Fitting a nanobody to a helix of ZapA

A protein helix that mixes charged, polar and greasy side chains poses an awkward problem: a binder must cover the hydrocarbon while leaving the polar groups with water or a partner. The site here was such a surface, on the cell division protein ZapA from Chitinophagia. All structures and outcomes were computed predictions, untested by experiment.

The target sequence: MSDNLIDTPENMIPVNILIADRNYRVKISPKDEEAVRKTAALINQKMVEFKSMYAGSDTQDYISMVLLWFTTEQQQNGQKLYELESIQAQIDSMTTAIDKVLVNTNL

The starting nanobody: EVQLQASGGGLVQAGGSLRLSCAASRSIADMVSLGWYRQAPGKQRELVASIYFNDGTLYPDSVKGRFAISRDNAENTVYLQMNSLKPEDTAVYYCNTVDEYQNSFWGQGTQVTVSS

Modelled complex:
Amino acid sequence: MSDNLIDTPENMIPVNILIADRNYRVKISPKDEEAVRKTAALINQKMVEFKSMYAGSDTQDYISMVLLWFTTEQQQNGQKLYELESIQAQIDSMTTAIDKVLVNTNL
Amino acid sequence: EVQLQASGGGLVQAGGSLRLSCAASRSIADMVSLGWYRQAPGKQRELVASIYFNDGTLYPDSVKGRFAISRDNAENTVYLQMNSLKPEDTAVYYCNTVDEYQNSFWGQGTQVTVSS
Repeated sequence: MSDNLIDTPENMIPVNILIADRNYRVKISPKDEEAVRKTAALINQKMVEFKSMYAGSDTQDYISMVLLWFTTEQQQNGQKLYELESIQAQIDSMTTAIDKVLVNTNL
Repeated sequence: EVQLQASGGGLVQAGGSLRLSCAASRSIADMVSLGWYRQAPGKQRELVASIYFNDGTLYPDSVKGRFAISRDNAENTVYLQMNSLKPEDTAVYYCNTVDEYQNSFWGQGTQVTVSS
């Protein structure tokens, strides 16, 4: 009974990927390694930039900002032209909401 | 290792324009981000503009609509067009690149002085 075709050979390599302050050991195809590394580096660079622009948050807050930024951009992927005001307004509104939470929690 | 050389600073009157250039010693096409930062006396270094490998950009509110970052991959050069300059834009401006291994490279600064 050989109906299991998922036994195809997979040439996967273990890679350590740093996201924020934690390393993740993942197995990926070698052809995907560059894309995965670029994505992780972009995430970390966005965190650096948000820390420069928005003080008084912790690591999880910055990860949440980056996550919201990426998901908002992906929802707009069908449009080739980004409205600069729209994208920036969404980021500013997200930061304001997070700041209100931080002020209310007296952090 | 990437060497970056920033240029184009100078003295300009308020309301004027300047264009900064940052020449890289190797290809910038594969860099994850290219950016400009500035530091005024007594202040911390702050982001001014970033452009990413997917051509997305990011600007803080203080420069949004006045500054524009761009790149020329054929010339391995990053630009910052600064319009409607204000005295509070006076600072040393630094260019920066980040590669896919998260190595960060910094250029020497170029002074921008905006007189009232």

Numbering runs sequentially along each chain, without an antibody scheme. The site spanned ZapA's E34 to M53, plus L18 on a strand. Every change was made in the nanobody, on the best design so far, called the template.

The first variant was E100P+Y101L, in CDR3. E100 had rested against ZapA's R37 and K38, near the like-charged E34, and Y101 against R37. With both changes in place, predicted binding was far weaker. No reliable pose emerged; proline may have distorted the loop, or the aromatic ring may have been missed.

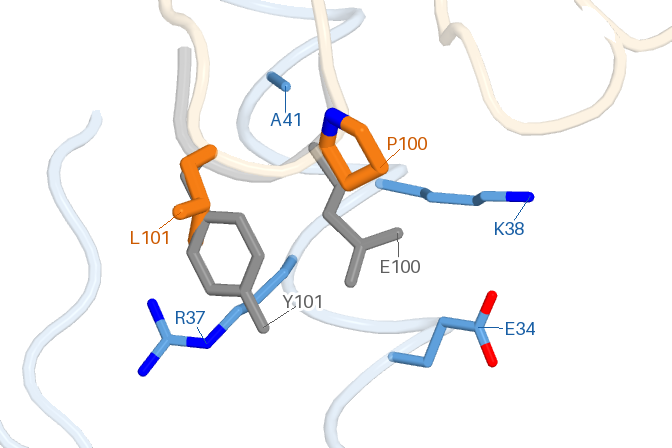
E100P+Y101L laid onto the template's pose by ZapA's E34, R37, K38 and A41, with old side chains gray, new ones orange and target residues blue. The close-ups each come from a single predicted structure, whose polar contacts are dashed; the discussion ignores those that don't recur across predictions.

Next came S50E+N54D, in CDR2. S50 had hydrogen-bonded to ZapA's E49, while N54 had no steady partner. Predicted affinity fell sharply. The placement was uncertain, but a carboxylate facing E49 would probably be repelled.

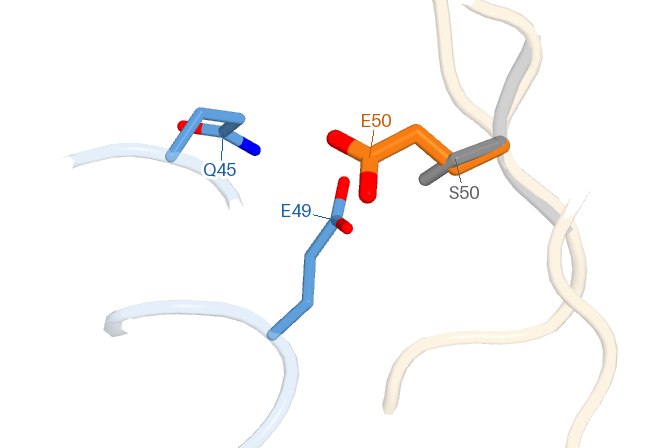
S50E laid onto the template's pose near ZapA's Q45 and E49.

S33G+Y101A trimmed a CDR1 serine that grazed ZapA's Q45 and the tyrosine against R37. The modelled complex appeared less stable. It had no dependable pose, and losing the ring was again a possible cause.

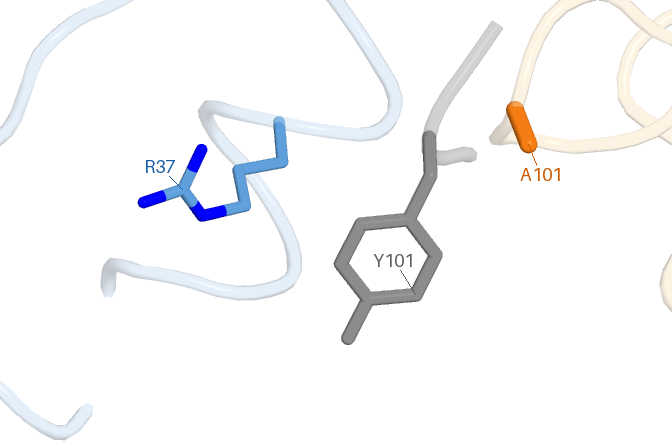
Y101A beside ZapA's R37.

S33A+E100V altered that serine and the glutamate lying against ZapA's R37 and K38. The pair roughly preserved predicted binding. A33 settled against Q45 and V100 against K38, while the nanobody's D30 lost its salt bridge to K38. Position 100 apparently did not require a charge.

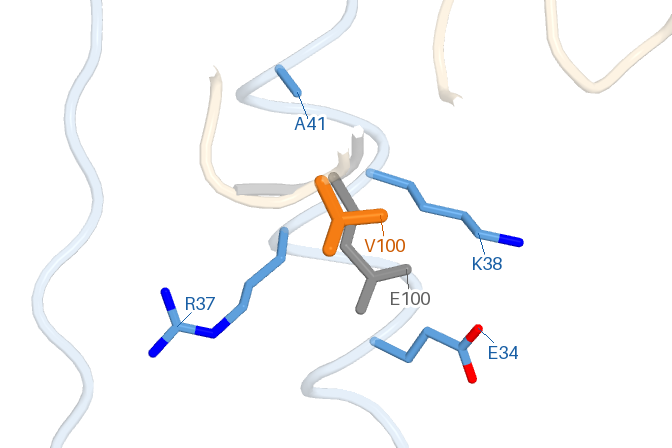
E100V with ZapA's E34, R37, K38 and A41.

E100D+Q102G shortened the same glutamate and removed a glutamine that touched ZapA's A41 and hydrogen-bonded to N44 and the L18 backbone. Incorporating them left predicted affinity about the same. D100 formed a salt bridge with R37, perhaps offsetting the bonds lost with G102, which only skimmed A41.

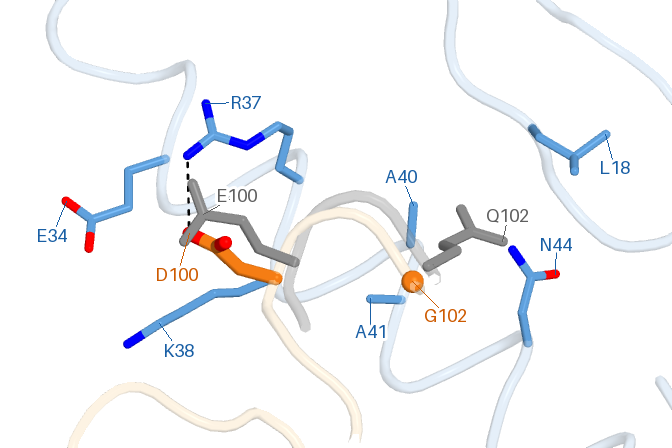
E100D+Q102G among ZapA's L18, E34, R37, K38, A41 and N44.

S50H+L58F replaced the serine bonded to ZapA's E49 and a CDR2 leucine touching E49 and M53. With these in place, predicted binding was stronger, and this became the template. H50 hydrogen-bonded to Q45 and E49 and reached V48, while F58 kept the leucine's partners. The pose shifted, costing the nanobody's D30 its salt bridge and its Y37 and Y52 their bonds to ZapA's Q45 and K46. The rings probably covered the helix more fully, though neither was tested alone.

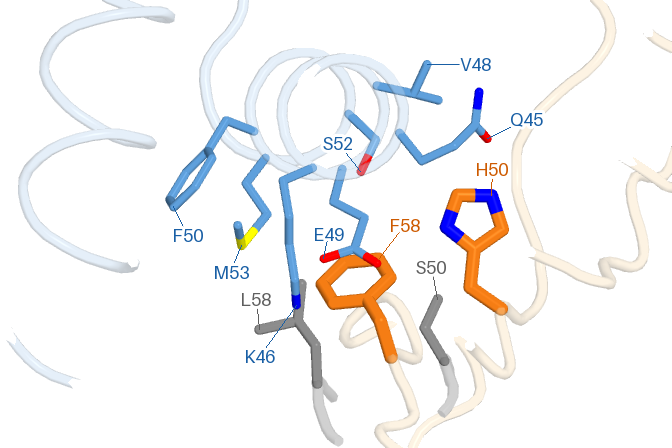
S50H+L58F along ZapA's Q45, V48, E49 and M53.

In S33N+Y52G, the serine had brushed ZapA's Q45, and the CDR2 tyrosine had lain over L42 and Q45 while bonding to E49. Predicted affinity dropped steeply. No convincing pose was found; glycine presumably left a gap where the ring had been.

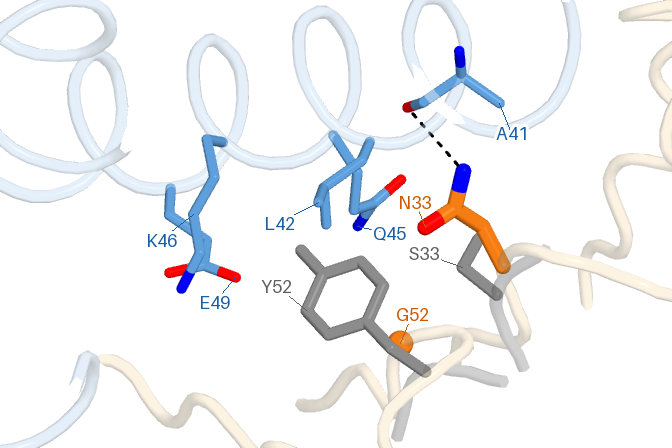
S33N+Y52G near ZapA's L42, Q45, K46 and E49.

V32D+Q102H exchanged a CDR1 valine nestled among ZapA's K38, A41 and L42, and the glutamine bonded to L18 and N44. The modelled complex appeared far less stable. Its arrangement was unresolved, but burying a charge against alanine and leucine would likely be costly.

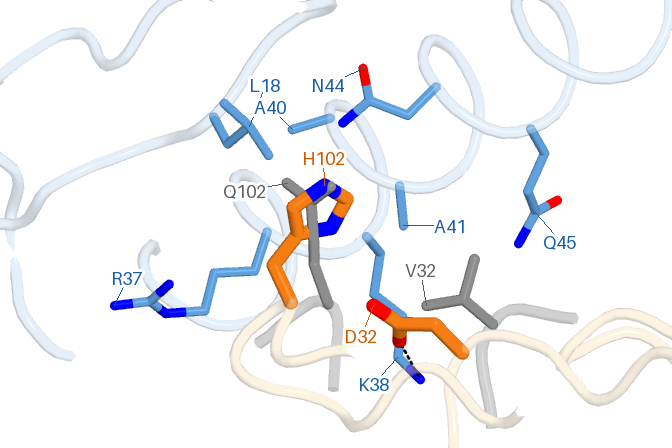
V32D+Q102H with ZapA's L18, K38, A41 and N44.

H50M+Y52W replaced the histidine and tyrosine that both touched ZapA's Q45 and bonded to E49. Together they greatly loosened predicted binding. The pose was unreliable. Methionine cannot donate a side-chain hydrogen bond, and tryptophan may have been too bulky.

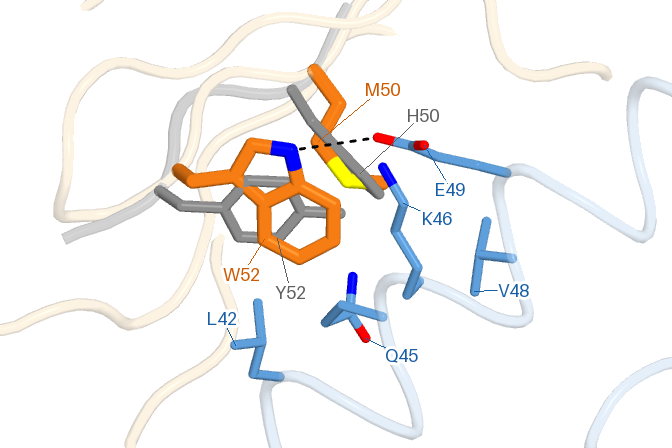
H50M+Y52W facing ZapA's L42, Q45, V48 and E49.

S33T+Y52H returned to the serine at the edge of ZapA's Q45 and the tyrosine spanning L42, Q45 and E49. Incorporating these boosted predicted affinity, and the variant became the template. T33 pressed against Q45, and H52 kept the L42 contact and the E49 bond. The nanobody's H50 gave up its bond to Q45 but lay closer against E49. A slightly larger residue beside a smaller ring may have fitted the helix more snugly.

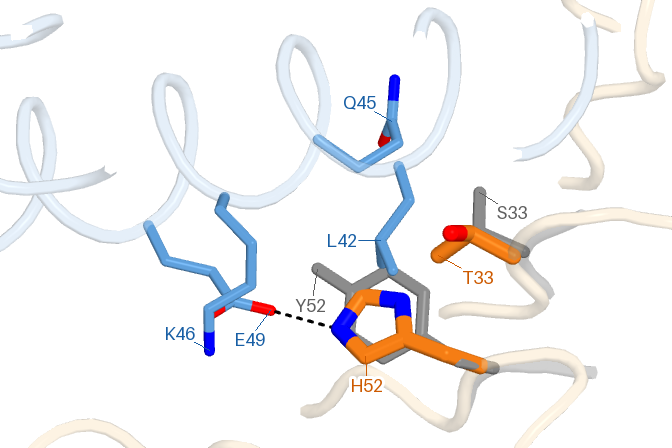
S33T+Y52H by ZapA's L42, Q45, K46 and E49.

H52F+Y101D replaced the histidine at ZapA's L42 and E49 and the tyrosine at R37. With these in place, predicted binding was far weaker. D101 gained a salt bridge to R37, and F52 touched L42, Q45, K46 and E49, but could not hydrogen-bond to E49. The nanobody's F53 also left ZapA's K38 and L42. Those losses seemingly outweighed the new contacts.

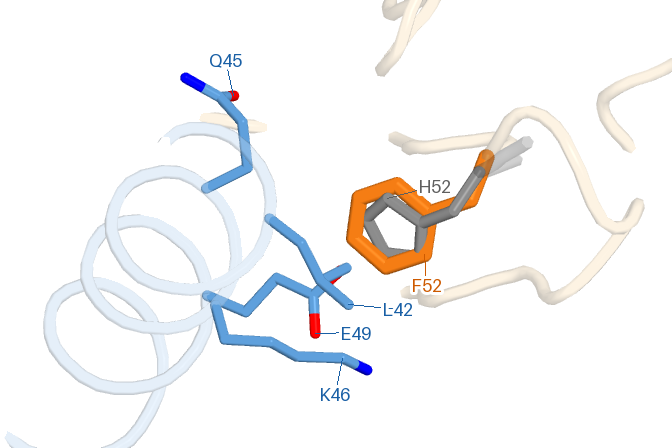
H52F against ZapA's L42, Q45, K46 and E49.

D30N+F53K neutralized a CDR1 aspartate near ZapA's E34 and replaced the CDR2 phenylalanine covering K38 and L42. Predicted affinity went down sharply. No trustworthy pose remained; lysine probably suited neither the positive K38 nor the greasy L42.

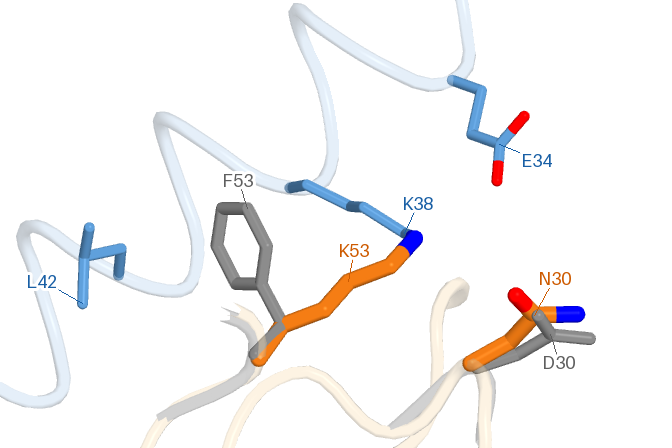
D30N+F53K laid onto the template's pose by ZapA's E34, K38 and L42.

F53Y+D99L changed that same ring over ZapA's K38 and L42, and a CDR3 aspartate that scarcely reached A41. The modelled complex appeared about as stable as the template, which was retained. Y53 kept both contacts, L99 stayed peripheral, and the nanobody's D30 regained its salt bridge. Either aromatic ring seemed adequate.

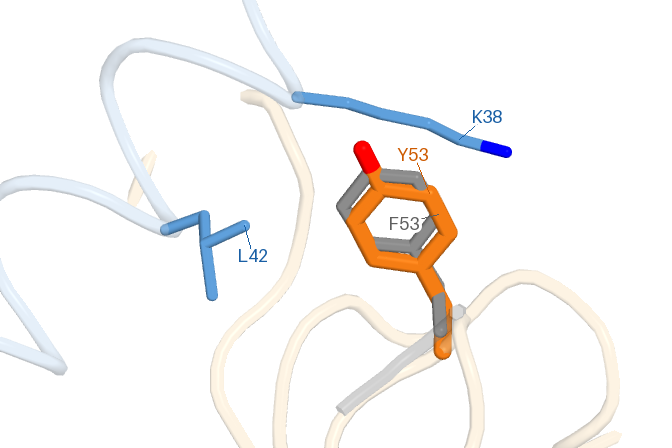
F53Y over ZapA's K38 and L42.

V32L+H52L replaced the valine among ZapA's K38, A41 and L42 and the histidine at L42 and E49. The pair loosened predicted binding. L32 now met R37, K38 and A41, and L52 met Q45. Neither touched L42, and the bond from position 52 to E49 was gone, which plausibly explained the decline.

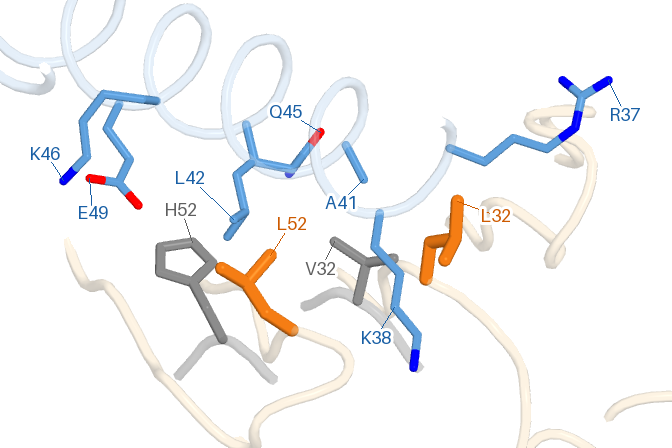
V32L+H52L among ZapA's R37, K38, A41, L42, Q45 and E49.

V98Y+E100K enlarged a CDR3 valine touching ZapA's Q45 and reversed the charge beside R37 and K38. Incorporating them greatly reduced predicted affinity. The pose was indeterminate, though lysine beside those positive residues suggested repulsion.

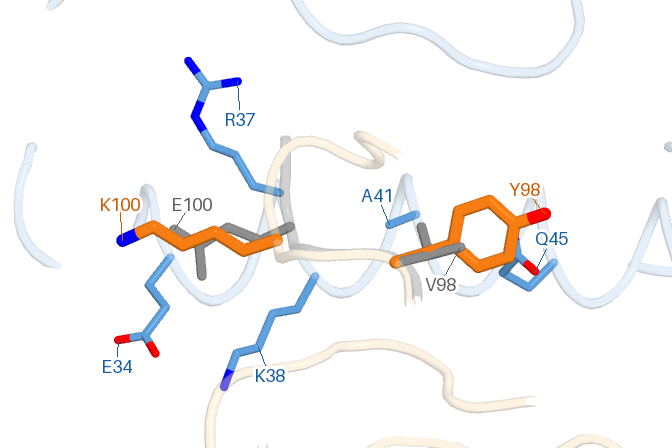
V98Y+E100K laid onto the template's pose near ZapA's E34, R37, K38 and Q45.

H50N+Q102I replaced the histidine against ZapA's Q45, V48 and E49 and the glutamine bonded to L18 and N44. With both in place, predicted binding was much weaker. N50 hydrogen-bonded to Q45 and E49 but lost the ring's packing, while I102 touched L18, A41 and N44 without hydrogen bonds. Polar bonds at position 50 apparently could not make up for these losses.

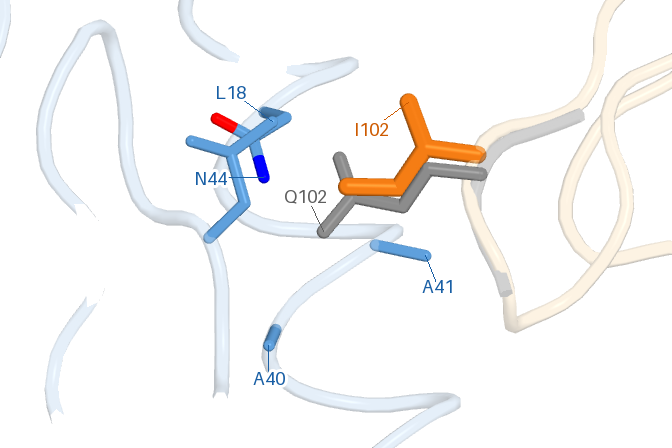
Q102I beside ZapA's L18, A40, A41 and N44.

V98W+Q102I changed the valine at ZapA's Q45 and the same bonded glutamine. Predicted affinity went down. W98 lay against Q45 and hydrogen-bonded to it, I102 again made only packing contacts, and the nanobody's H50 eased away from E49. Isoleucine was a shared suspect in these two variants, though it was never isolated.

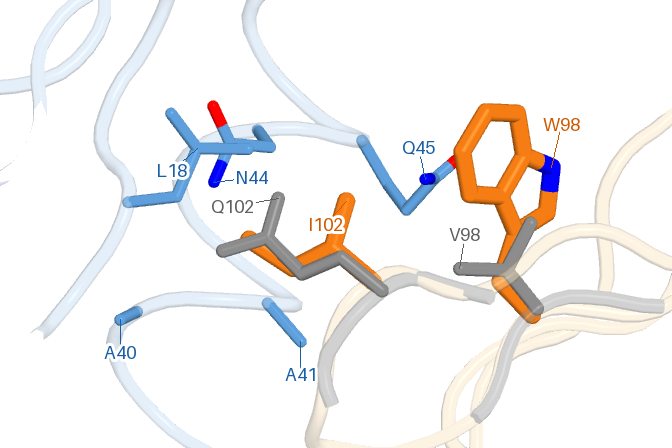
V98W+Q102I with ZapA's L18, A41, N44 and Q45.

The best design overall carried S33T+S50H+Y52H+L58F. Its predicted binding was far better than at the start, with moderate confidence in the interface.

Its sequence: EVQLQASGGGLVQAGGSLRLSCAASRSIADMVTLGWYRQAPGKQRELVAHIHFNDGTFYPDSVKGRFAISRDNAENTVYLQMNSLKPEDTAVYYCNTVDEYQNSFWGQGTQVTVSS

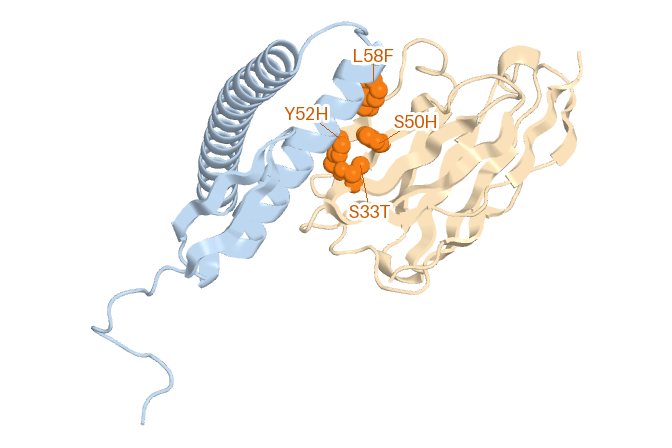
The final complex, ZapA pale blue and the nanobody pale orange, with the changed side chains as orange spheres.

What, then, did this target want? Since changes always came in pairs, the preferences at single positions remain inferences. The predictions favored compact rings able to hydrogen-bond to ZapA's E49, with histidine at nanobody positions 50 and 52. They favored threonine at 33 against Q45, phenylalanine at 58 against M53, and valine at 32 and an aromatic at 53 covering K38 and L42. In CDR3, they favored keeping valine at 98, tyrosine at 101 against R37, and glutamine at 102 for L18 and N44, although glycine there was tolerated alongside D100.

The predictions argued against an acid facing ZapA's E49 or buried by A41 and L42, against lysine near R37 and K38, and against a residue at nanobody position 52 that was much bulkier or unable to bond to E49. They did not reliably reward added salt bridges, and leaned instead toward close coverage of the helix with its polar groups still paired.